Student: The target is the HTH-type transcriptional repressor GlcR, from Eubacteriales: MRSGERQAQILESMKRTDSISVNDLLKMLPASPATIRRDITALERAGKIRKARGKIFLEDISRAPAYELRDAMHDDEKKRIGKAAAALVKEGDSIIIDAGTTALALAENLRDRQHLSVITNSIPVAYVFNATAVNVFLCGGMLEDMALVDDDAVQFFASHQVDKAFVGASGVRGSVGLTVVSPFQFAVKKQMIASAREVYALLDESKFHIMGVNLFADFNELTGIITSRSIASEQLLARLEQENIEVIYSE

The starting binder is a nanobody, numbered sequentially along its chain: DVQLVESGGGLVQAGGSLRLSCAASGFTISDYKMYWGRQAPGKGREWVSGIHWSGFFKAYASSVKGRFTISRDNAKNTLYLQMNNLKPEDTALYYCVKLSRPPGSPYYGDDAPIYWGQGTQVTVSS

Predicted complex (target, then binder):
Amino acid sequence: MRSGERQAQILESMKRTDSISVNDLLKMLPASPATIRRDITALERAGKIRKARGKIFLEDISRAPAYELRDAMHDDEKKRIGKAAAALVKEGDSIIIDAGTTALALAENLRDRQHLSVITNSIPVAYVFNATAVNVFLCGGMLEDMALVDDDAVQFFASHQVDKAFVGASGVRGSVGLTVVSPFQFAVKKQMIASAREVYALLDESKFHIMGVNLFADFNELTGIITSRSIASEQLLARLEQENIEVIYSE
Amino acid sequence: DVQLVESGGGLVQAGGSLRLSCAASGFTISDYKMYWGRQAPGKGREWVSGIHWSGFFKAYASSVKGRFTISRDNAKNTLYLQMNNLKPEDTALYYCVKLSRPPGSPYYGDDAPIYWGQGTQVTVSS
């Protein structure tokens, strides 16, 4: 059987189930393990599949055009938000840094601090401070996509009171508050807020256009929001002003 | 095609029990994070309970913790919600949710697309 025909068979079998184990492919196809592994590599290189935990998954590229354009626009925004958030951090502070790319941008701006303690559930955030003077406390818990979650993570944050927390969100619910999609992040984010004296949300512009599902914080639980130069919703701006929630615009 | 079919709802008196089922097809439930959500009449959607793809980590909303138990049967590709000590405020349309982000992806933020079932009605009389 030619490699192109065999690769098409792999993709066709995946249309029924979304994923397939590598071991099951080895049992089903009339080819050597080395041949099938080369086919998997070729398909992954072509962007047709993603390999994870002994399985291969169809790559869903149908979401790409508008999301990729907006994501590319927001990379520089995330860096500017991180820099603006870093300006709020004082020498001697203890802070919580959430998981996420905007929170990672904050961490990158703090590498040279001398008297800073950071508590986080994020492997990338903790790694940023490797070989620096920053004291990092990484919670325990179940590792999921480079962030630690579960009751052990929640309890770790609950056992600390810090000066500032910097949290991300999946989106907002109108003028009410911050949302996440995944329930596994919910309890940790709520505890991060409860464990800090000042709470800042790190929100790029796209988050104001994503109607969220699982509300984890009312805006009145925040000290401030760090975001781009303007928020389009007049209702949200009015609520933030009424509640004395600071809006800090990145440059 | 991804399909989620909920069943097991109905009318029950306060203090009673129900077990909801969500039969999944088109994907393997143990490859994804799954959760139960609900929507009461005239209110927004809220999450109820979630199960990680490992099956090891389960999450519960505070309003149901200790009363509800999430579980799954991987051989039947079915998600369950055991609801005990039901209260009138538990009255809602209950639906199961599949998060679409594949395992092993870098996880920065929570913006993955999701799939919803049609739901099953639970009505708790006082």

Where does it sit?

Tutor: Its CDR1, CDR2 and framework Trp47 meet a largely hydrophobic target patch around Met142, Pro183 and Phe184, while CDR3 reaches toward the target's Gly100, Thr101 and Asp145. All structures and binding effects here are computed, not measured.

Student: Would K33T/S105H disrupt binding?

Tutor: No, it enhances predicted binding and becomes the working design. In CDR1, Thr33 gives up lysine's salt bridge to target Glu144 but still touches Phe184. In CDR3, His105 only grazes the target. The pose shifts, bringing binder Asp110 to target Ala169, Ile114 to Val181, and Asp111 into a salt bridge with Lys207. These gains may outweigh the loss.

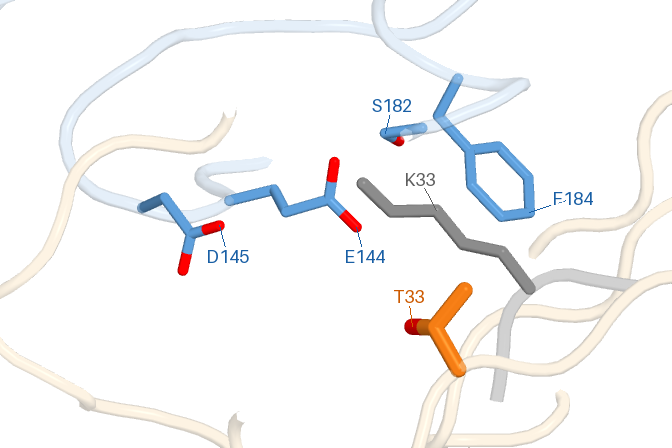
K33T near target Glu144 and Phe184, with the old side chain gray, the new one orange and target residues blue. These views use one predicted model apiece and draw its polar contacts as dashes; the text goes by what most predictions agree on, which may be fewer bonds.

Student: Which direction does binding move with T33W/H52Y?

Tutor: Sharply downward in the prediction, with no reliable placement of the binder. Thr33 and CDR2's His52 both touch target Phe184, so enlarging them together may crowd that surface.

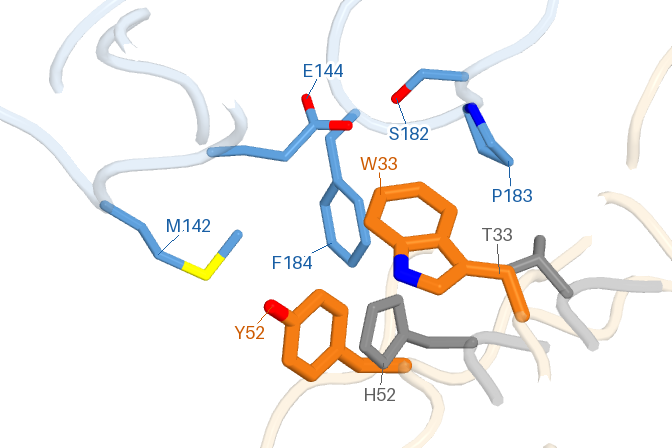
T33W/H52Y near target Met142, Glu144 and Phe184.

Student: What is the expected affinity change for G26S/Y35W/F57I/D111E?

Tutor: A decrease. Binder Trp35 still touches target Pro183 but loses tyrosine's hydrogen bond to Asn214. Glu111 keeps its charge, yet lies against target Ser170 without the Lys207 salt bridge. Binder Ile57 retains hydrophobic contact, and Ser26 has no lasting partner. The lost polar bonds are plausible causes.

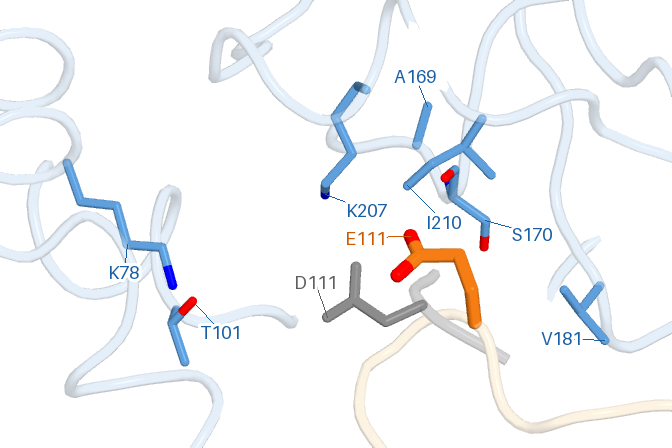
D111E near target Lys78, Ser170 and Lys207.

Student: Would L99K/I114H disrupt binding?

Tutor: Yes, severely in the model, which finds no dependable pose. Binder Leu99 and Ile114, both in CDR3, cover target Val181, and Ile114 also meets Val213. Charged or polar replacements probably suit those valines poorly.

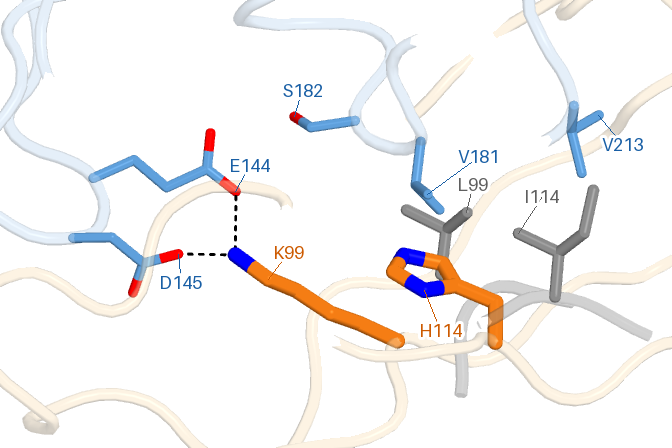
L99K/I114H near target Val181, Ser182 and Val213.

Student: Which way does binding move with K58M/D111Q?

Tutor: Predicted binding stays about flat, so the working design stands. Binder position 58 only brushes target Phe184 either way. Neutral Gln111 loses the salt bridge to target Lys207, but the shifted pose adds hydrogen bonds elsewhere, including binder Thr28 to target Lys55, which may compensate.

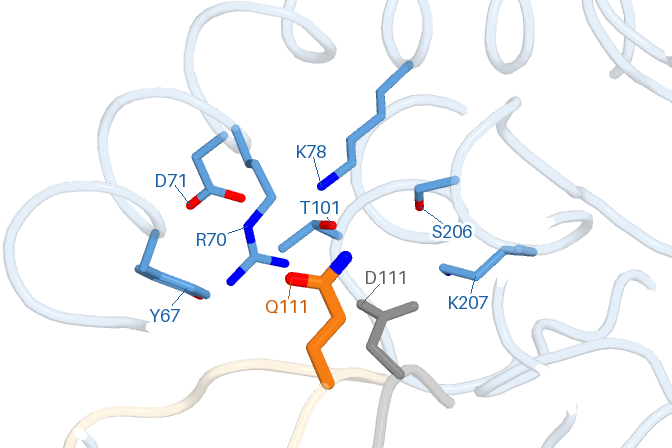
D111Q near target Arg70, Ser206 and Lys207.

Student: What affinity change is expected for G50D/P102Y/Y107F/G109S?

Tutor: A large decrease, with no trustworthy pose. Binder Gly50 lies close to target Pro183 and Phe184, where an aspartate could bury a charge. The CDR3 mutations also alter a loop that reaches target Met73, so the cause stays uncertain.

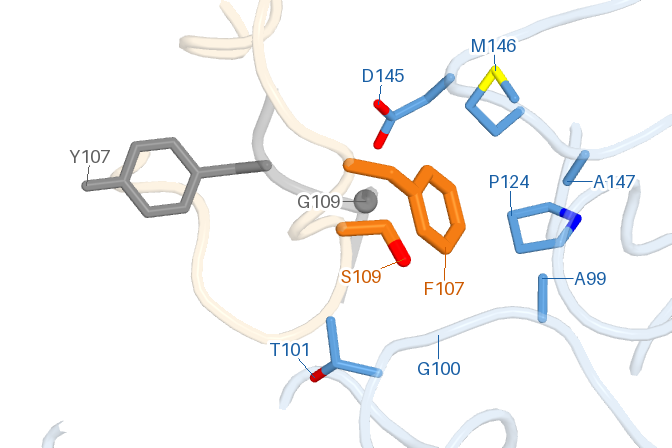
Y107F/G109S near target Gly100, Asp145 and Met146.

Student: Would H52F/P113I disrupt binding?

Tutor: No, modelled binding improves, and this becomes the working design. Binder Phe52 keeps histidine's contacts with target Met142 and Phe184 and adds Glu144. A nonpolar ring plausibly suits that patch better. Binder position 113 has no persistent contact before or after, but could influence the pose, which shifts.

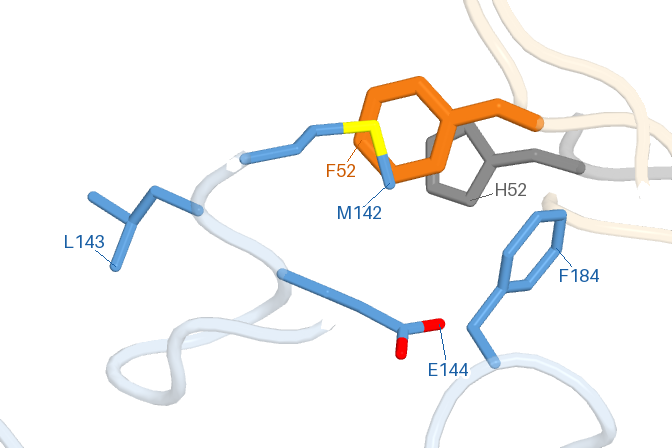
H52F near target Met142, Glu144 and Phe184.

Student: Where does binding go with L99F/Y108D?

Tutor: Steeply downward, by prediction. Binder Phe99 touches target Val181 and Ser182, as leucine does. Binder Asp108 trades tyrosine's contacts with target Glu144 and Asp145 for hydrogen bonds to Thr101. The pose shifts and binder Asp31 loses its partners. The larger ring may fit poorly, but the contacts don't settle it.

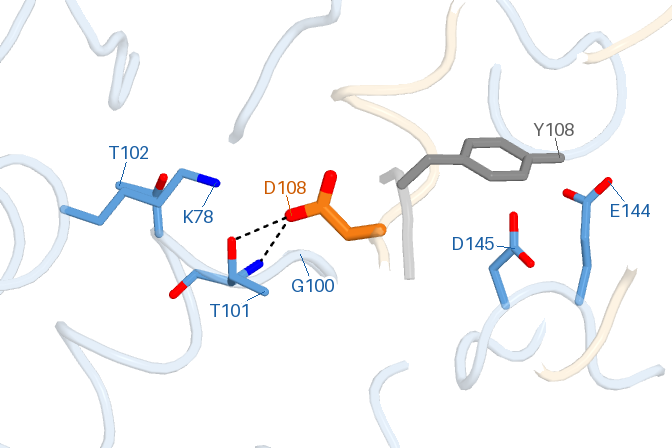
Y108D near target Gly100, Thr101 and Glu144.

Student: What is the expected affinity change for Y35L/P103D?

Tutor: A large decrease. Binder Tyr35 hydrogen-bonds to target Asn214 and the backbone of Val181, whereas leucine keeps only the Pro183 contact. Binder Asp103 loses proline's faint contacts. The missing hydroxyl is a likely contributor.

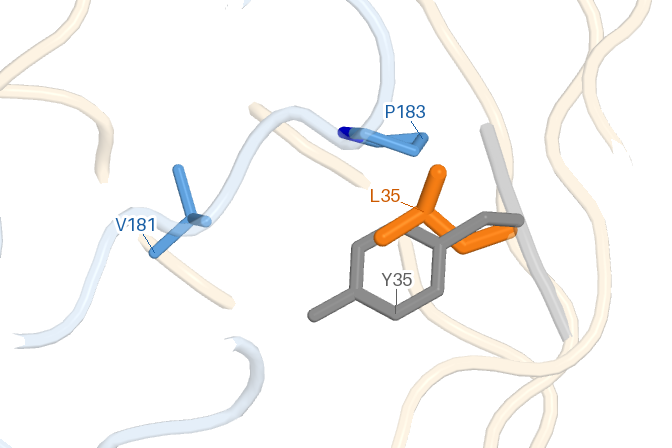
Y35L near target Val181 and Pro183, with the old binder laid onto the new pose.

Student: Would F57D/Y107S disrupt binding?

Tutor: Yes, predicted binding weakens. Binder Phe57 spans target Met142, Asp150 and Phe184, while aspartate reaches only Met142. Binder Tyr107 covers a surface including target Pro124 and Met146, while serine just skims Asp145. Losing two broad rings probably leaves too little packing.

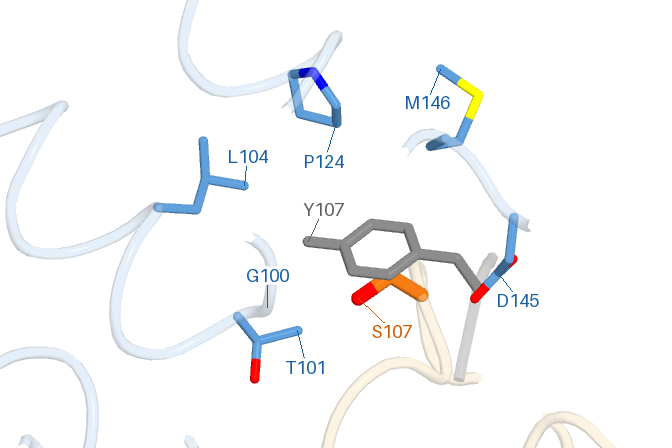
Y107S near target Pro124, Asp145 and Met146.

Student: Which direction does binding move with D31Y/T33K?

Tutor: Far downward in the model. Binder Tyr31 loses aspartate's hydrogen bonds and its salt bridge to target Lys55. Binder Lys33 regains the salt bridge to target Glu144 but leaves Phe184, and the pose shifts. That charge pair doesn't appear to be enough.

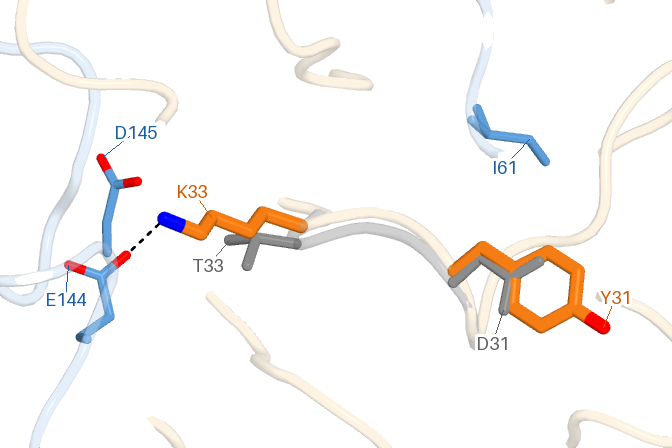
D31Y/T33K with target Ile61, Glu144 and Asp145, and the old binder laid onto the new pose.

Student: What affinity change is expected for W53Y/P102A?

Tutor: A decrease. Binder Trp53 rests against target Arg53, and binder Pro102 against target Tyr67. Neither smaller replacement holds a contact, which may account for the drop.

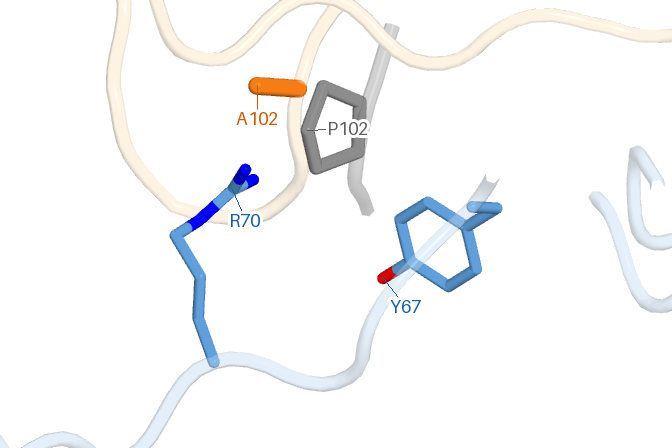
P102A near target Tyr67 and Arg70.

Student: Would R101K/P103Y disrupt binding?

Tutor: Yes, computed binding falls. Binder Arg101 touches target Arg50 despite their like charges, while lysine only grazes Arg63 in a shifted pose. Binder Tyr103 finds no regular partner. These peripheral contacts give no clear explanation.

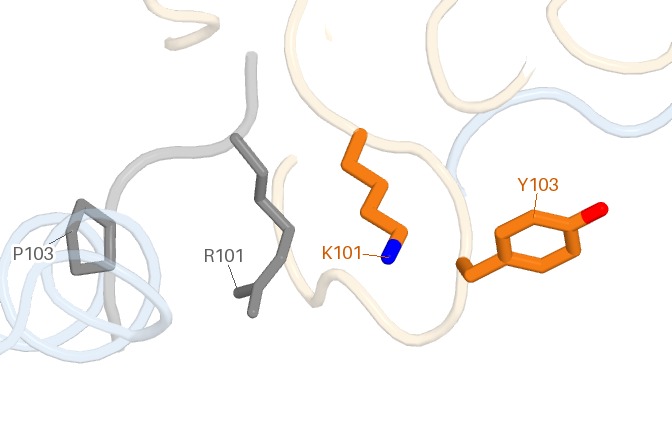
R101K/P103Y, with the old binder laid onto the new pose and no target residue close enough to draw.

Student: Which way does binding move with S100G/P103A/Y108D/G109P?

Tutor: Upward in the prediction, making this the working design. Binder Asp108 leaves target Glu144 and Asp145 to hydrogen-bond with Thr101's side chain and backbone. Binder Pro109 settles against target Ala99 and Gln185, where glycine makes only faint contact. Gly100 and Ala103 have no lasting partners but may reshape CDR3.

Asp108 makes the same bonds in L99F/Y108D, so the combination seems to matter. Binder Asp31 also loses its contacts here, so that loss alone is unlikely to explain earlier drops.

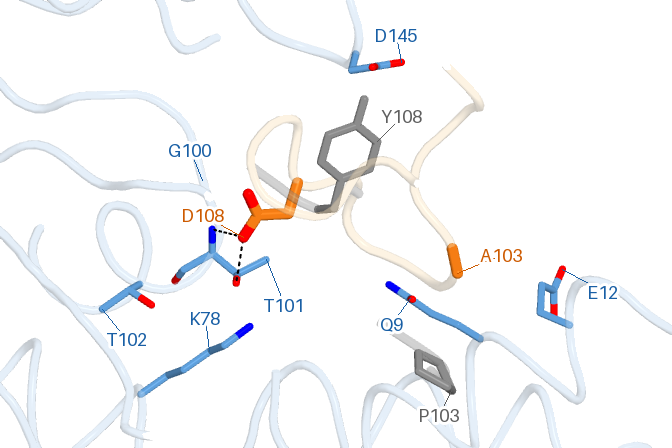
Y108D/P103A, with target residues including Gly100, Thr101 and Asp145.

Student: What is the expected affinity change for Y35D/F52W?

Tutor: A large decrease, and the binder cannot be placed reliably. Aspartate is probably too short for binder Tyr35's hydrogen bonds and puts charge beside target Pro183. Tryptophan may crowd the space binder Phe52 fills by target Met142 and Phe184.

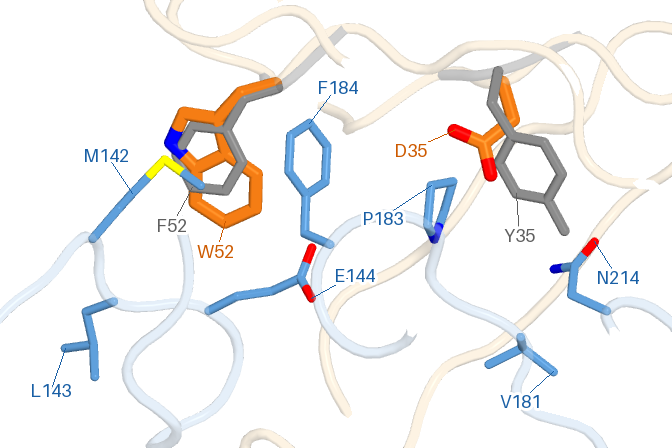
F52W/Y35D near target Met142, Pro183 and Phe184, with the variant laid onto the earlier design's pose.

Student: Which design is best overall?

Tutor: The one carrying K33T/H52F/S100G/P103A/S105H/Y108D/G109P/P113I. It has a confidently modelled interface and far better predicted binding than the start: DVQLVESGGGLVQAGGSLRLSCAASGFTISDYTMYWGRQAPGKGREWVSGIFWSGFFKAYASSVKGRFTISRDNAKNTLYLQMNNLKPEDTALYYCVKLGRPAGHPYDPDDAIIYWGQGTQVTVSS

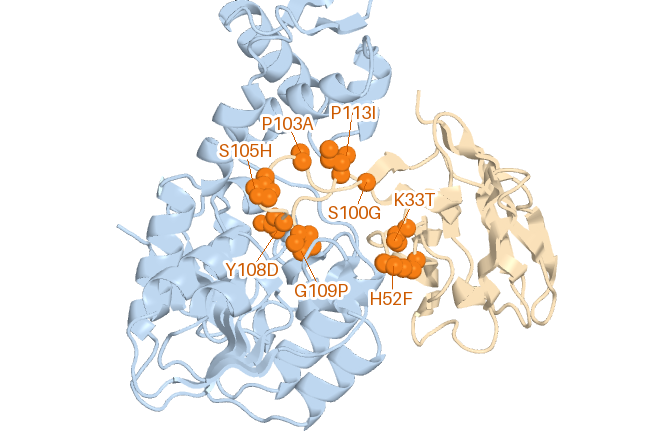
The final complex, with the target pale blue, the binder pale orange and side chains that differ from the start as orange spheres.

Student: What does this target want from a binder?

Tutor: The predictions favor hydrophobic cover over the target's Met142, Pro183, Phe184 and Phe186, supplied by binder Trp47, Phe52 and Phe57, with a small Thr33 alongside. They favor tyrosine at binder position 35, whose hydroxyl can reach target Asn214 and the Val181 backbone, and aliphatic Leu99 and Ile114 over that valine.

In CDR3, they favor Tyr107 against target Met146, Pro109 against Ala99 and Gln185, and short acidic side chains: Asp108 bonds to target Thr101, Asp110 pairs with Lys189, and Asp111 with Lys78 and Lys207.

They argue against replacing binder Tyr35, putting charge on the hydrophobic patches, going larger than phenylalanine at 52, or shrinking the rings at 57 and 107. Every design changes several residues at once, so each of these preferences remains an inference.